The target is a DUF4440 domain-containing protein from Actinomycetes, and the sequence shown may be just one domain of it. Its site combines largely nonpolar strands with neighboring loops, part of a helix and several charged residues.

Target sequence: MTAATPDVDLFSLELTDDPEVQNDVFLKIFNSGNGAAFDNLYRADAISNLTGGPLTGEARTKGIIELLAKGPTLKSVVKHSYTADDVTLIVVDFELGLPGEDGELVQIKGSCTDVIRRAEDGKWLMAVDRPVADITV

Starting binder, a 70-residue minibinder: NSKKELLAILDKIEKAVDEFDGEEEQEKKILELMQEFLDVHGAAGGPLDFDILSRYLELIKKFRRKKAAQ

Predicted structure:
Amino acid sequence: MTAATPDVDLFSLELTDDPEVQNDVFLKIFNSGNGAAFDNLYRADAISNLTGGPLTGEARTKGIIELLAKGPTLKSVVKHSYTADDVTLIVVDFELGLPGEDGELVQIKGSCTDVIRRAEDGKWLMAVDRPVADITV
Amino acid sequence: NSKKELLAILDKIEKAVDEFDGEEEQEKKILELMQEFLDVHGAAGGPLDFDILSRYLELIKKFRRKKAAQ
Repeated sequence: MTAATPDVDLFSLELTDDPEVQNDVFLKIFNSGNGAAFDNLYRADAISNLTGGPLTGEARTKGIIELLAKGPTLKSVVKHSYTADDVTLIVVDFELGLPGEDGELVQIKGSCTDVIRRAEDGKWLMAVDRPVADITV
Repeated sequence: NSKKELLAILDKIEKAVDEFDGEEEQEKKILELMQEFLDVHGAAGGPLDFDILSRYLELIKKFRRKKAAQ
């Protein structure tokens, strides 16, 4: 039976204000390729720049699903983290791999700033993300 | 906007790389277009647009392969 236990497990993963846990959850779901599960980490009103410019709502969800369907791979390292009550800002250095035309991964490096917020029910969700690609040399 | 500008530069790079046959002036033009792309991208805040960036990197790879074959 194809009742996908991994998909249920992915939707149960939660962000926290611990930057290492947040990074681990993000990487696990991103690298799964499951865009719906990844988008579930976002607030309904979140603004994501993950696909090249600020998107919200259905456009954000569609962009995330389309992105992950391309089969990218992600590595990231937490560089900075700051928590003020119900707001956490996290800075990571990332390496993103994209399939190239010849089947080899094309690597894109950069830095991403993530802002997550704690909701009234205690859950931390992505509010804004802004990756900056560094494609010099 | 910056996306439109980046796409226009990519079109120019693609044409120049496709036509490249080893001439020094062609190589100089390609390098100038690559720098123009980087300048516009950086001025826009380094957007992570996978389609644009992947296309750019593939064109650079194609150019390097063609140059090595000279």

Every structure and outcome here comes from computation, and none from experiment. Each mutant is made from, and compared with, the working design, meaning the best one so far.

## P47S

Q: Would P47S, in the binder's loop, be preferred over the starting design?

A: No, the start is predicted to bind far better. Proline rests against target G52, while serine hydrogen-bonds to that residue's backbone. Binder helix 2 gains contacts, but binder L48 loses target L96. Proline's rigidity may help shape the loop.

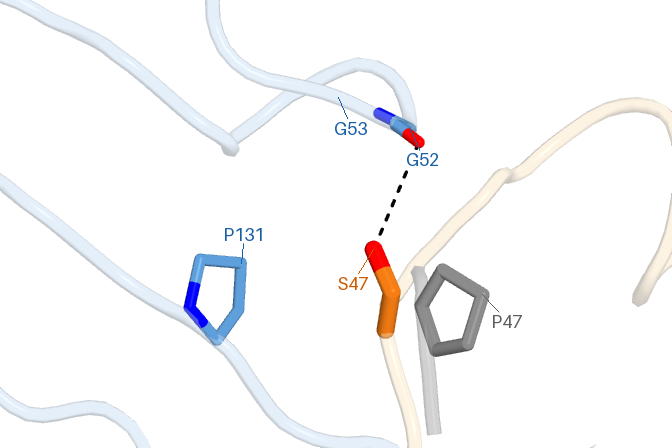
P47S near target G52 and P131, with the old side chain gray, the new one orange and target residues blue. Each close-up shows one of several predicted models, with close polar atoms joined by dashes; the text follows the consensus of the predictions, so the two can differ.

## G46F and P47H

Q: What are the loop swaps G46F and P47H likely to do to binding?

A: They are predicted to diminish it greatly. Binder G46 shares a backbone hydrogen bond with target A133, and the proline touches target G52. The mutant cannot be placed reliably, so its contacts are unknown, and neither swap can be blamed alone.

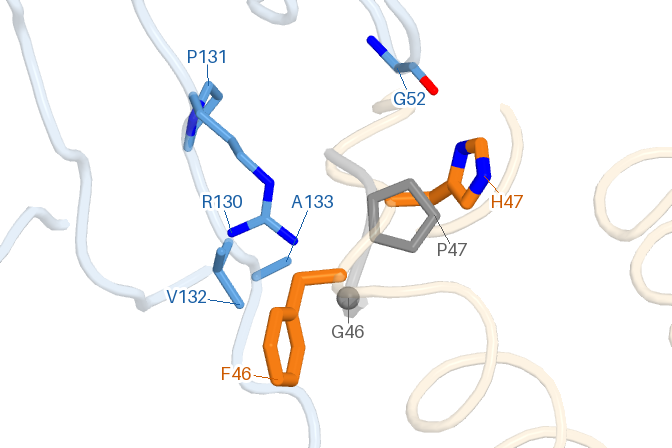
G46F and P47H laid onto the earlier pose, near target G52 and A133.

## F50V and R65N

Q: How does a helix 3 mutant with F50V and R65N compare in affinity?

A: It is predicted to outperform the working design, and both swaps carry forward. Valine keeps phenylalanine's contacts with target L67 and L98, trading L96 for K70. Asparagine gives up arginine's salt bridge to target D102, while binder E58 no longer sits near that like charge. Better fit or less repulsion could contribute, but the swaps are not tested separately.

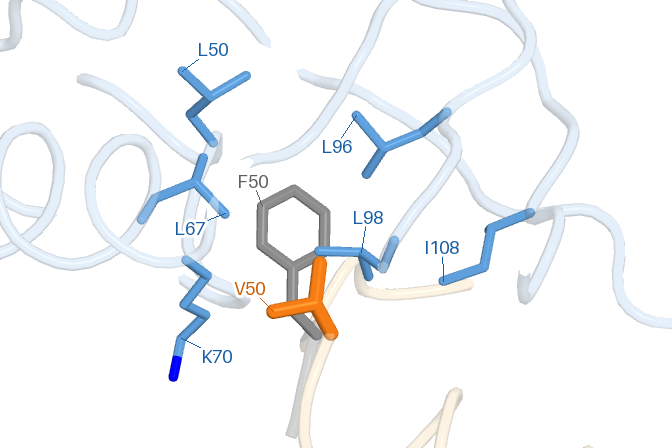
F50V among target L67, K70, L96 and L98.

## H41W

Q: Can H41W, in binder helix 2, be regarded as beneficial?

A: No, it is computed to be highly detrimental. Both rings touch target A133 and I135, so the contacts do not explain the loss. Tryptophan may simply be too bulky.

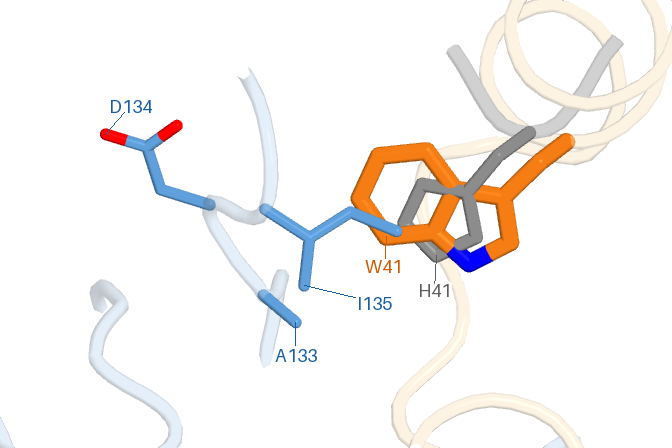
H41W beside target A133, D134 and I135.

## D51Y

Q: Would D51Y, in binder helix 3, be preferred?

A: No, the working design is expected to bind far better. Aspartate forms a salt bridge with target K70, whereas tyrosine finds no lasting partner. Binder V50 also loses target L67 and K70, suggesting that the charge pair anchors this end of the helix.

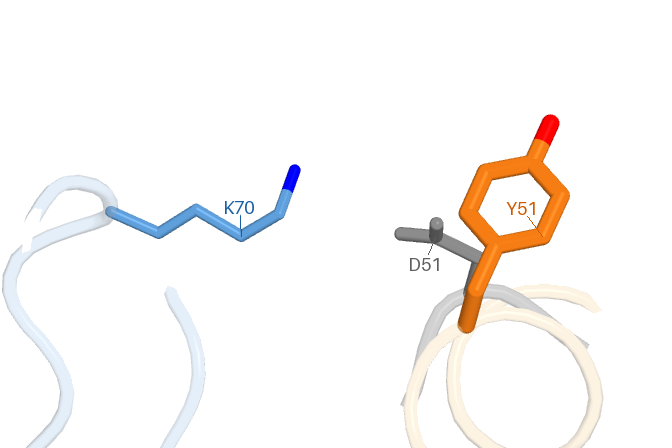
D51Y beside target K70.

## H41E

Q: What is H41E likely to do to binding?

A: It is predicted to weaken it sharply. Glutamate keeps histidine's contact with target I135 but not A133, and binder L48 loses target I108. A negative charge probably suits this nonpolar patch poorly.

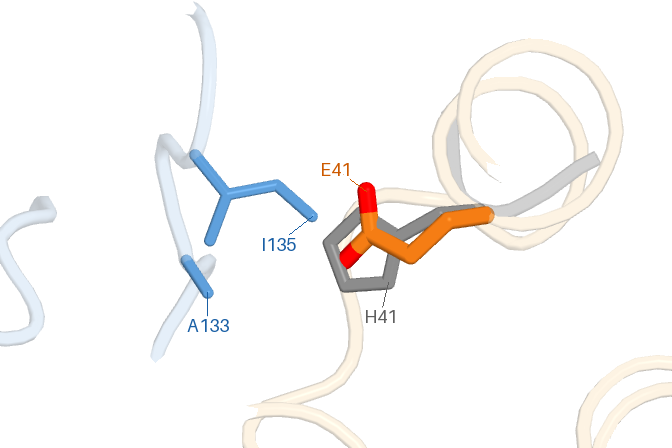
H41E beside target A133 and I135.

## S54V and Y56F

Q: How does the helix 3 pair S54V and Y56F compare with the working design?

A: Its modelled affinity falls far short. Serine only grazes the target, while valine meets target E101. Phenylalanine loses tyrosine's contact with target I135, as do binder F37 and H41. That lost packing may explain the drop, though either swap could cause it.

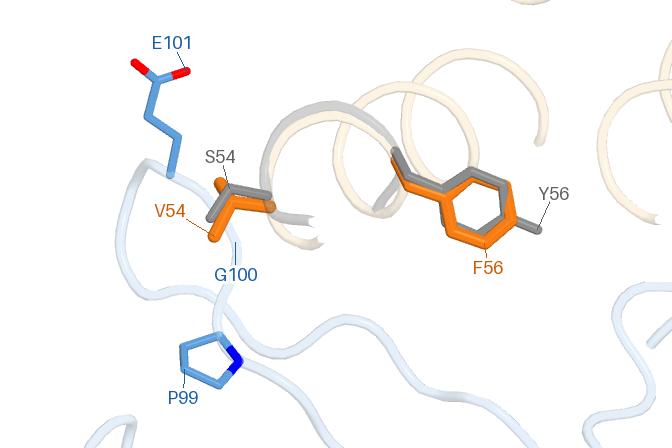
S54V and Y56F near target P99, G100 and E101, with the old binder laid onto the new pose.

## I60R

Q: Is I60R, in binder helix 3, beneficial for engaging the target?

A: Yes, it is predicted to help, and it carries forward. Isoleucine has no stable contact, whereas arginine hydrogen-bonds to target T136, including its backbone, and lies against V137. Binder M34, Y56 and R64 also gain contacts with this tail of the target, which a long polar side chain may help secure.

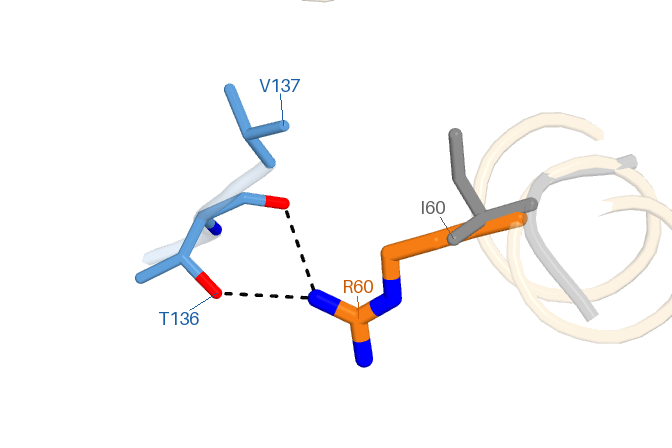
I60R beside target T136 and V137.

## G46V and S54W

Q: Would G46V in the loop, with S54W in helix 3, be preferred?

A: No, predicted binding is far better for the working design. Tryptophan reaches target L98 through E101 and V106, but valine loses glycine's backbone bond to target A133, and binder L48 leaves target F94 and L96. Loop disruption may outweigh the added packing, although neither swap is isolated.

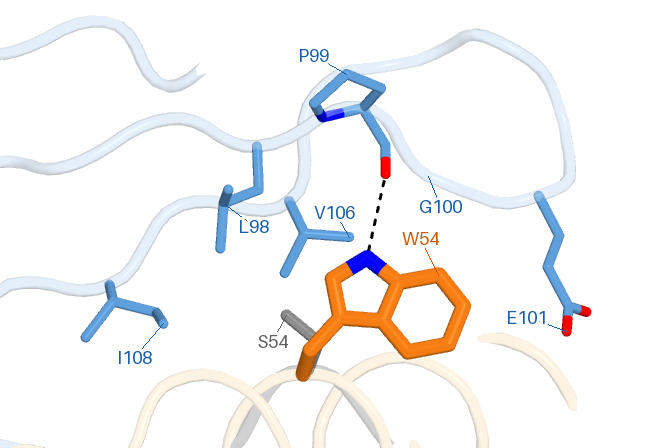
S54W among target L98, P99, G100, E101 and V106.

## V50E

Q: What is V50E, in binder helix 3, likely to do?

A: It is expected to diminish binding greatly. Valine sits against target L67, K70 and L98, while the mutant has no dependable bound structure. Burying a charge beside the leucines is plausibly costly, even with a lysine nearby.

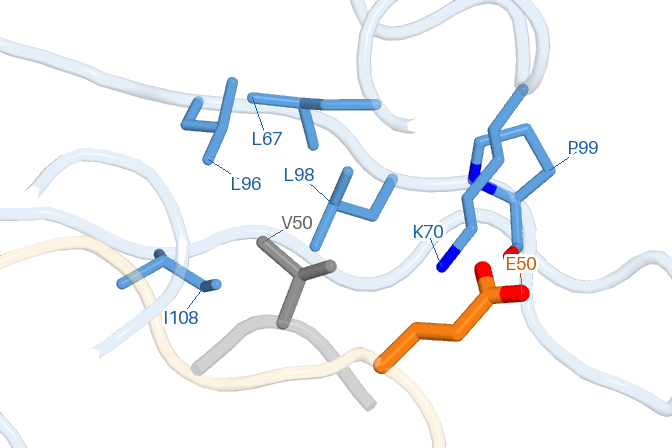
V50E near target L67, K70 and L98.

## V50W

Q: How does V50W compare in affinity?

A: It is predicted to fall short of the working design. Tryptophan adds target L96 and I108 but loses K70. Binder E58 loses its hydrogen bond to target E101 and nears the like-charged D102, as it does with phenylalanine here. Large rings may shift the helix unfavorably.

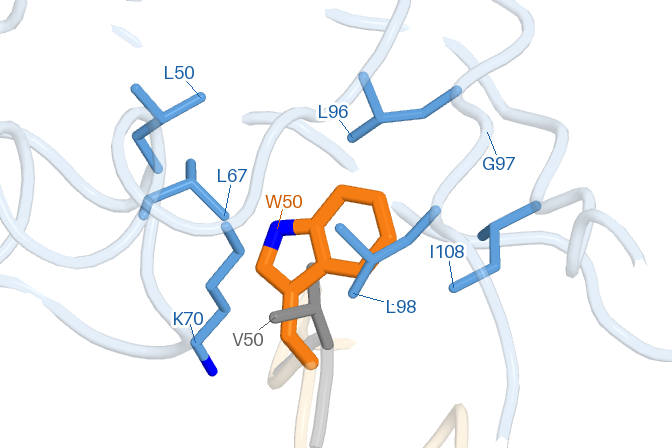
V50W among target L67, L96, L98 and I108.

## P47N

Q: Can the loop swap P47N be regarded as beneficial?

A: No, it is modelled as detrimental. Asparagine still touches target G52 and adds a hydrogen bond to its backbone. As with serine, that bond seems not to replace proline's ring.

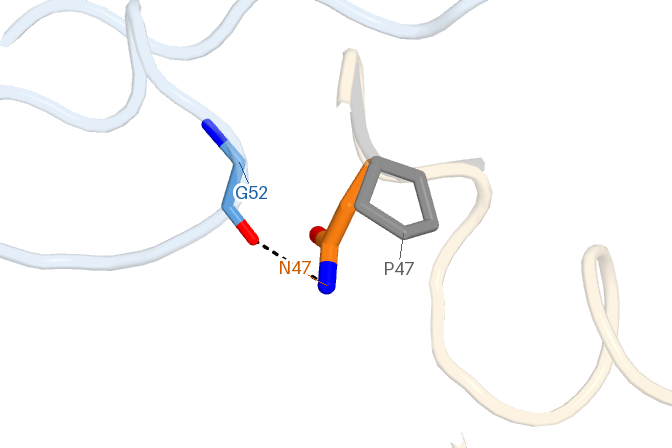
P47N beside target G52.

## L38V

Q: Would L38V, in binder helix 2, be preferred?

A: Yes, it is predicted to bind better, and it carries forward. Both side chains touch target I135, T136 and V137, and binder Q35 now reaches V137 too. The shorter valine may let the target's tail settle closer.

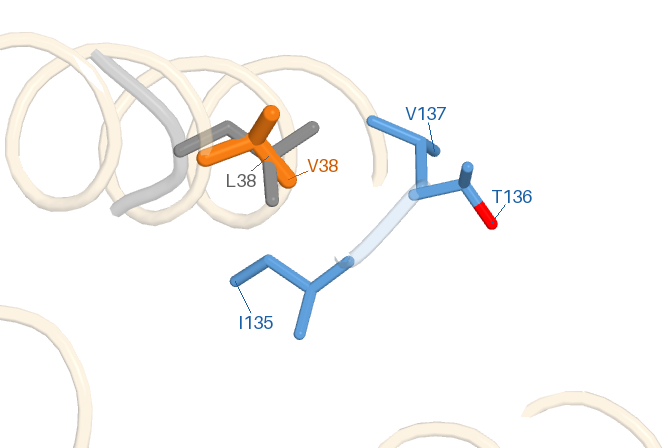
L38V beside target I135, T136 and V137.

## H41L

Q: What is H41L likely to do to binding?

A: Little change is predicted, so histidine stays. Leucine keeps target I135 and loses A133, while binder L57 replaces F37 against that isoleucine. Losing target A133 thus seems tolerable, pointing to charge as glutamate's problem here.

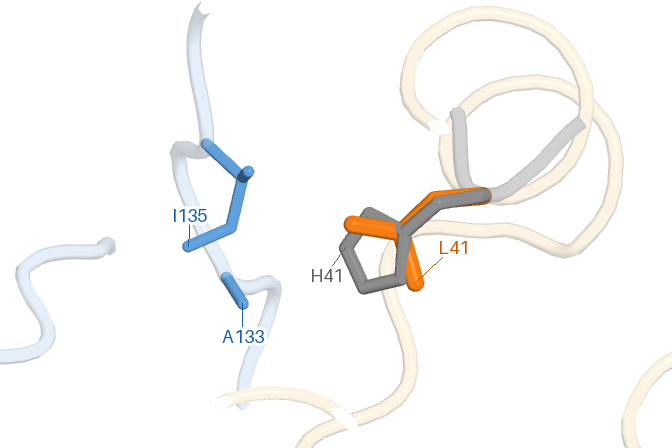
H41L beside target A133 and I135.

## R60Q

Q: How does R60Q compare with the working design?

A: Its computed affinity is a close match, and arginine stays. Glutamine gives up packing against target V137 but hydrogen-bonds to the backbones of T136 and V137. Hydrogen bonding appears to matter more here than positive charge.

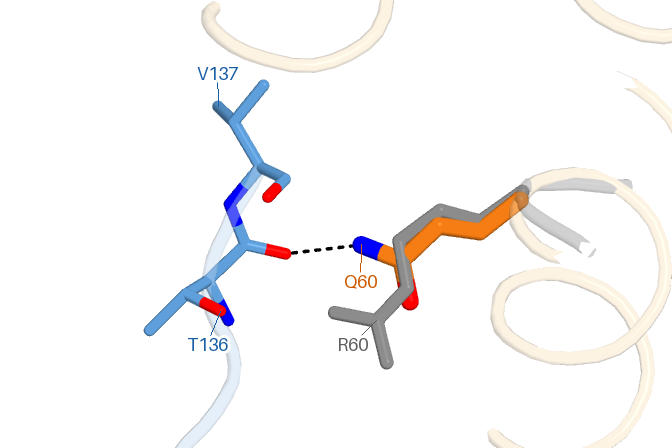
R60Q beside target T136 and V137.

## G45F

Q: Is G45F, in the binder's loop, beneficial?

A: No, it is predicted to be very harmful. Glycine's backbone hydrogen bond to target R130 gives way to packing against that residue, and binder L48 loses target I108. The loop may need a backbone shape that glycine adopts easily.

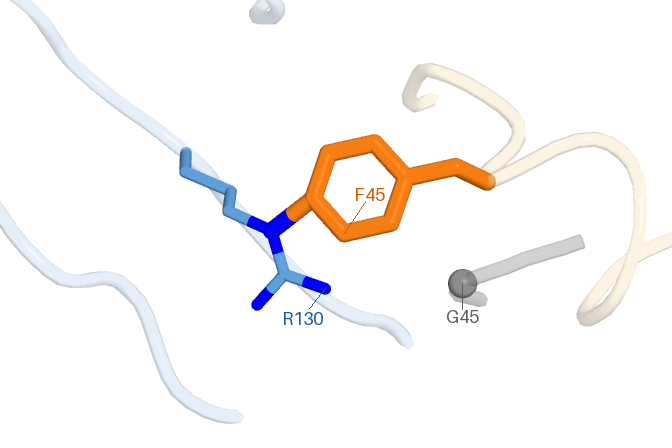
G45F beside target R130.

## K61Y

Q: Would K61Y, in binder helix 3, be preferred?

A: No, neither design is predicted to bind appreciably better, so lysine stays. Its salt bridge with target E104 becomes a packing contact, suggesting that this charge pair is replaceable.

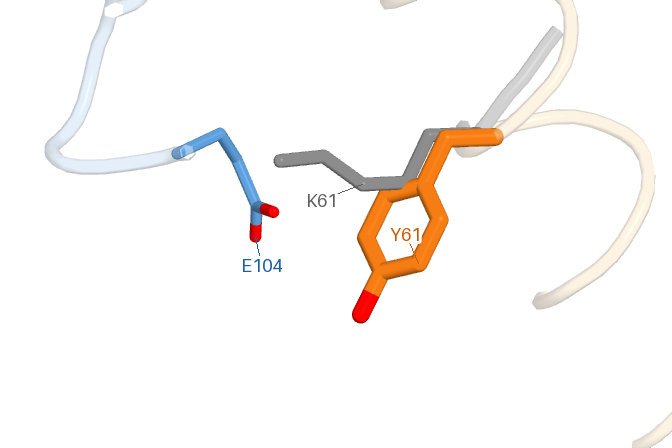
K61Y beside target E104.

## L48V and S54I

Q: What are L48V in the loop and S54I in helix 3 likely to do?

A: They are expected to weaken binding greatly. Leucine nestles among target F94, L96, I108 and P131 and shares a backbone bond with G52, which valine merely brushes. Isoleucine meets target L98 more fully than serine, but binder G46 loses its bond to target A133. The shortened loop anchor is a plausible cause, though it is not tested alone.

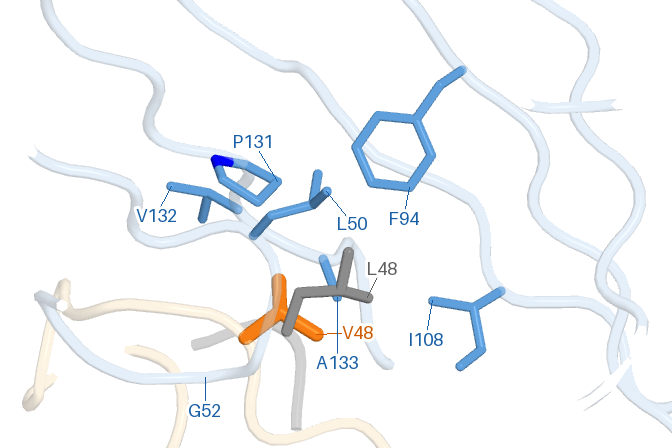
L48V near target G52, F94, I108 and P131.

## What this target wants

The best design carries L38V, F50V, I60R and R65N. It is predicted to bind far better than the start, with a confidently modelled interface.

Final sequence: NSKKELLAILDKIEKAVDEFDGEEEQEKKILELMQEFVDVHGAAGGPLDVDILSRYLELRKKFRNKKAAQ

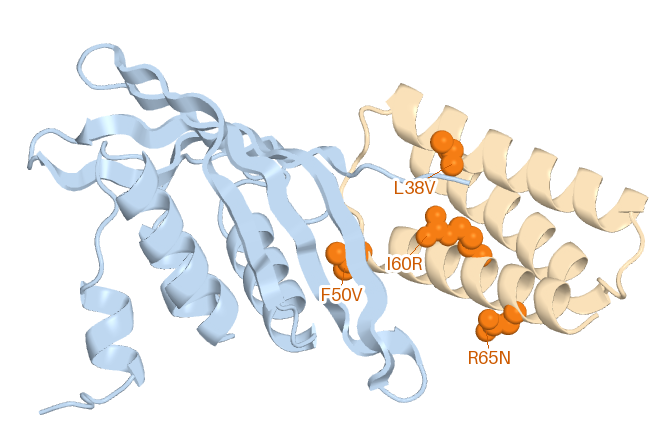
The final complex, with the target pale blue, the binder pale orange and changed side chains as orange spheres.

The predictions favor a binder loop with glycines at 45 and 46 for backbone bonds, proline at 47, and leucine at 48 reaching into the target's nonpolar strands. In helix 3, they favor a compact nonpolar side chain at 50, aspartate at 51 facing target K70, and arginine or glutamine at 60 to hydrogen-bond with the target's tail. Around target I135, they favor valine at binder position 38 and histidine or leucine at 41, with binder F37, L53 and Y56 completing the packing.

They disfavor bulk at the binder's loop glycines, polar replacements for its proline, loss of the acid at 51, and tryptophan or glutamate at 41 or 50. Larger residues at binder position 54 appear only alongside other swaps, so their own effect remains unknown.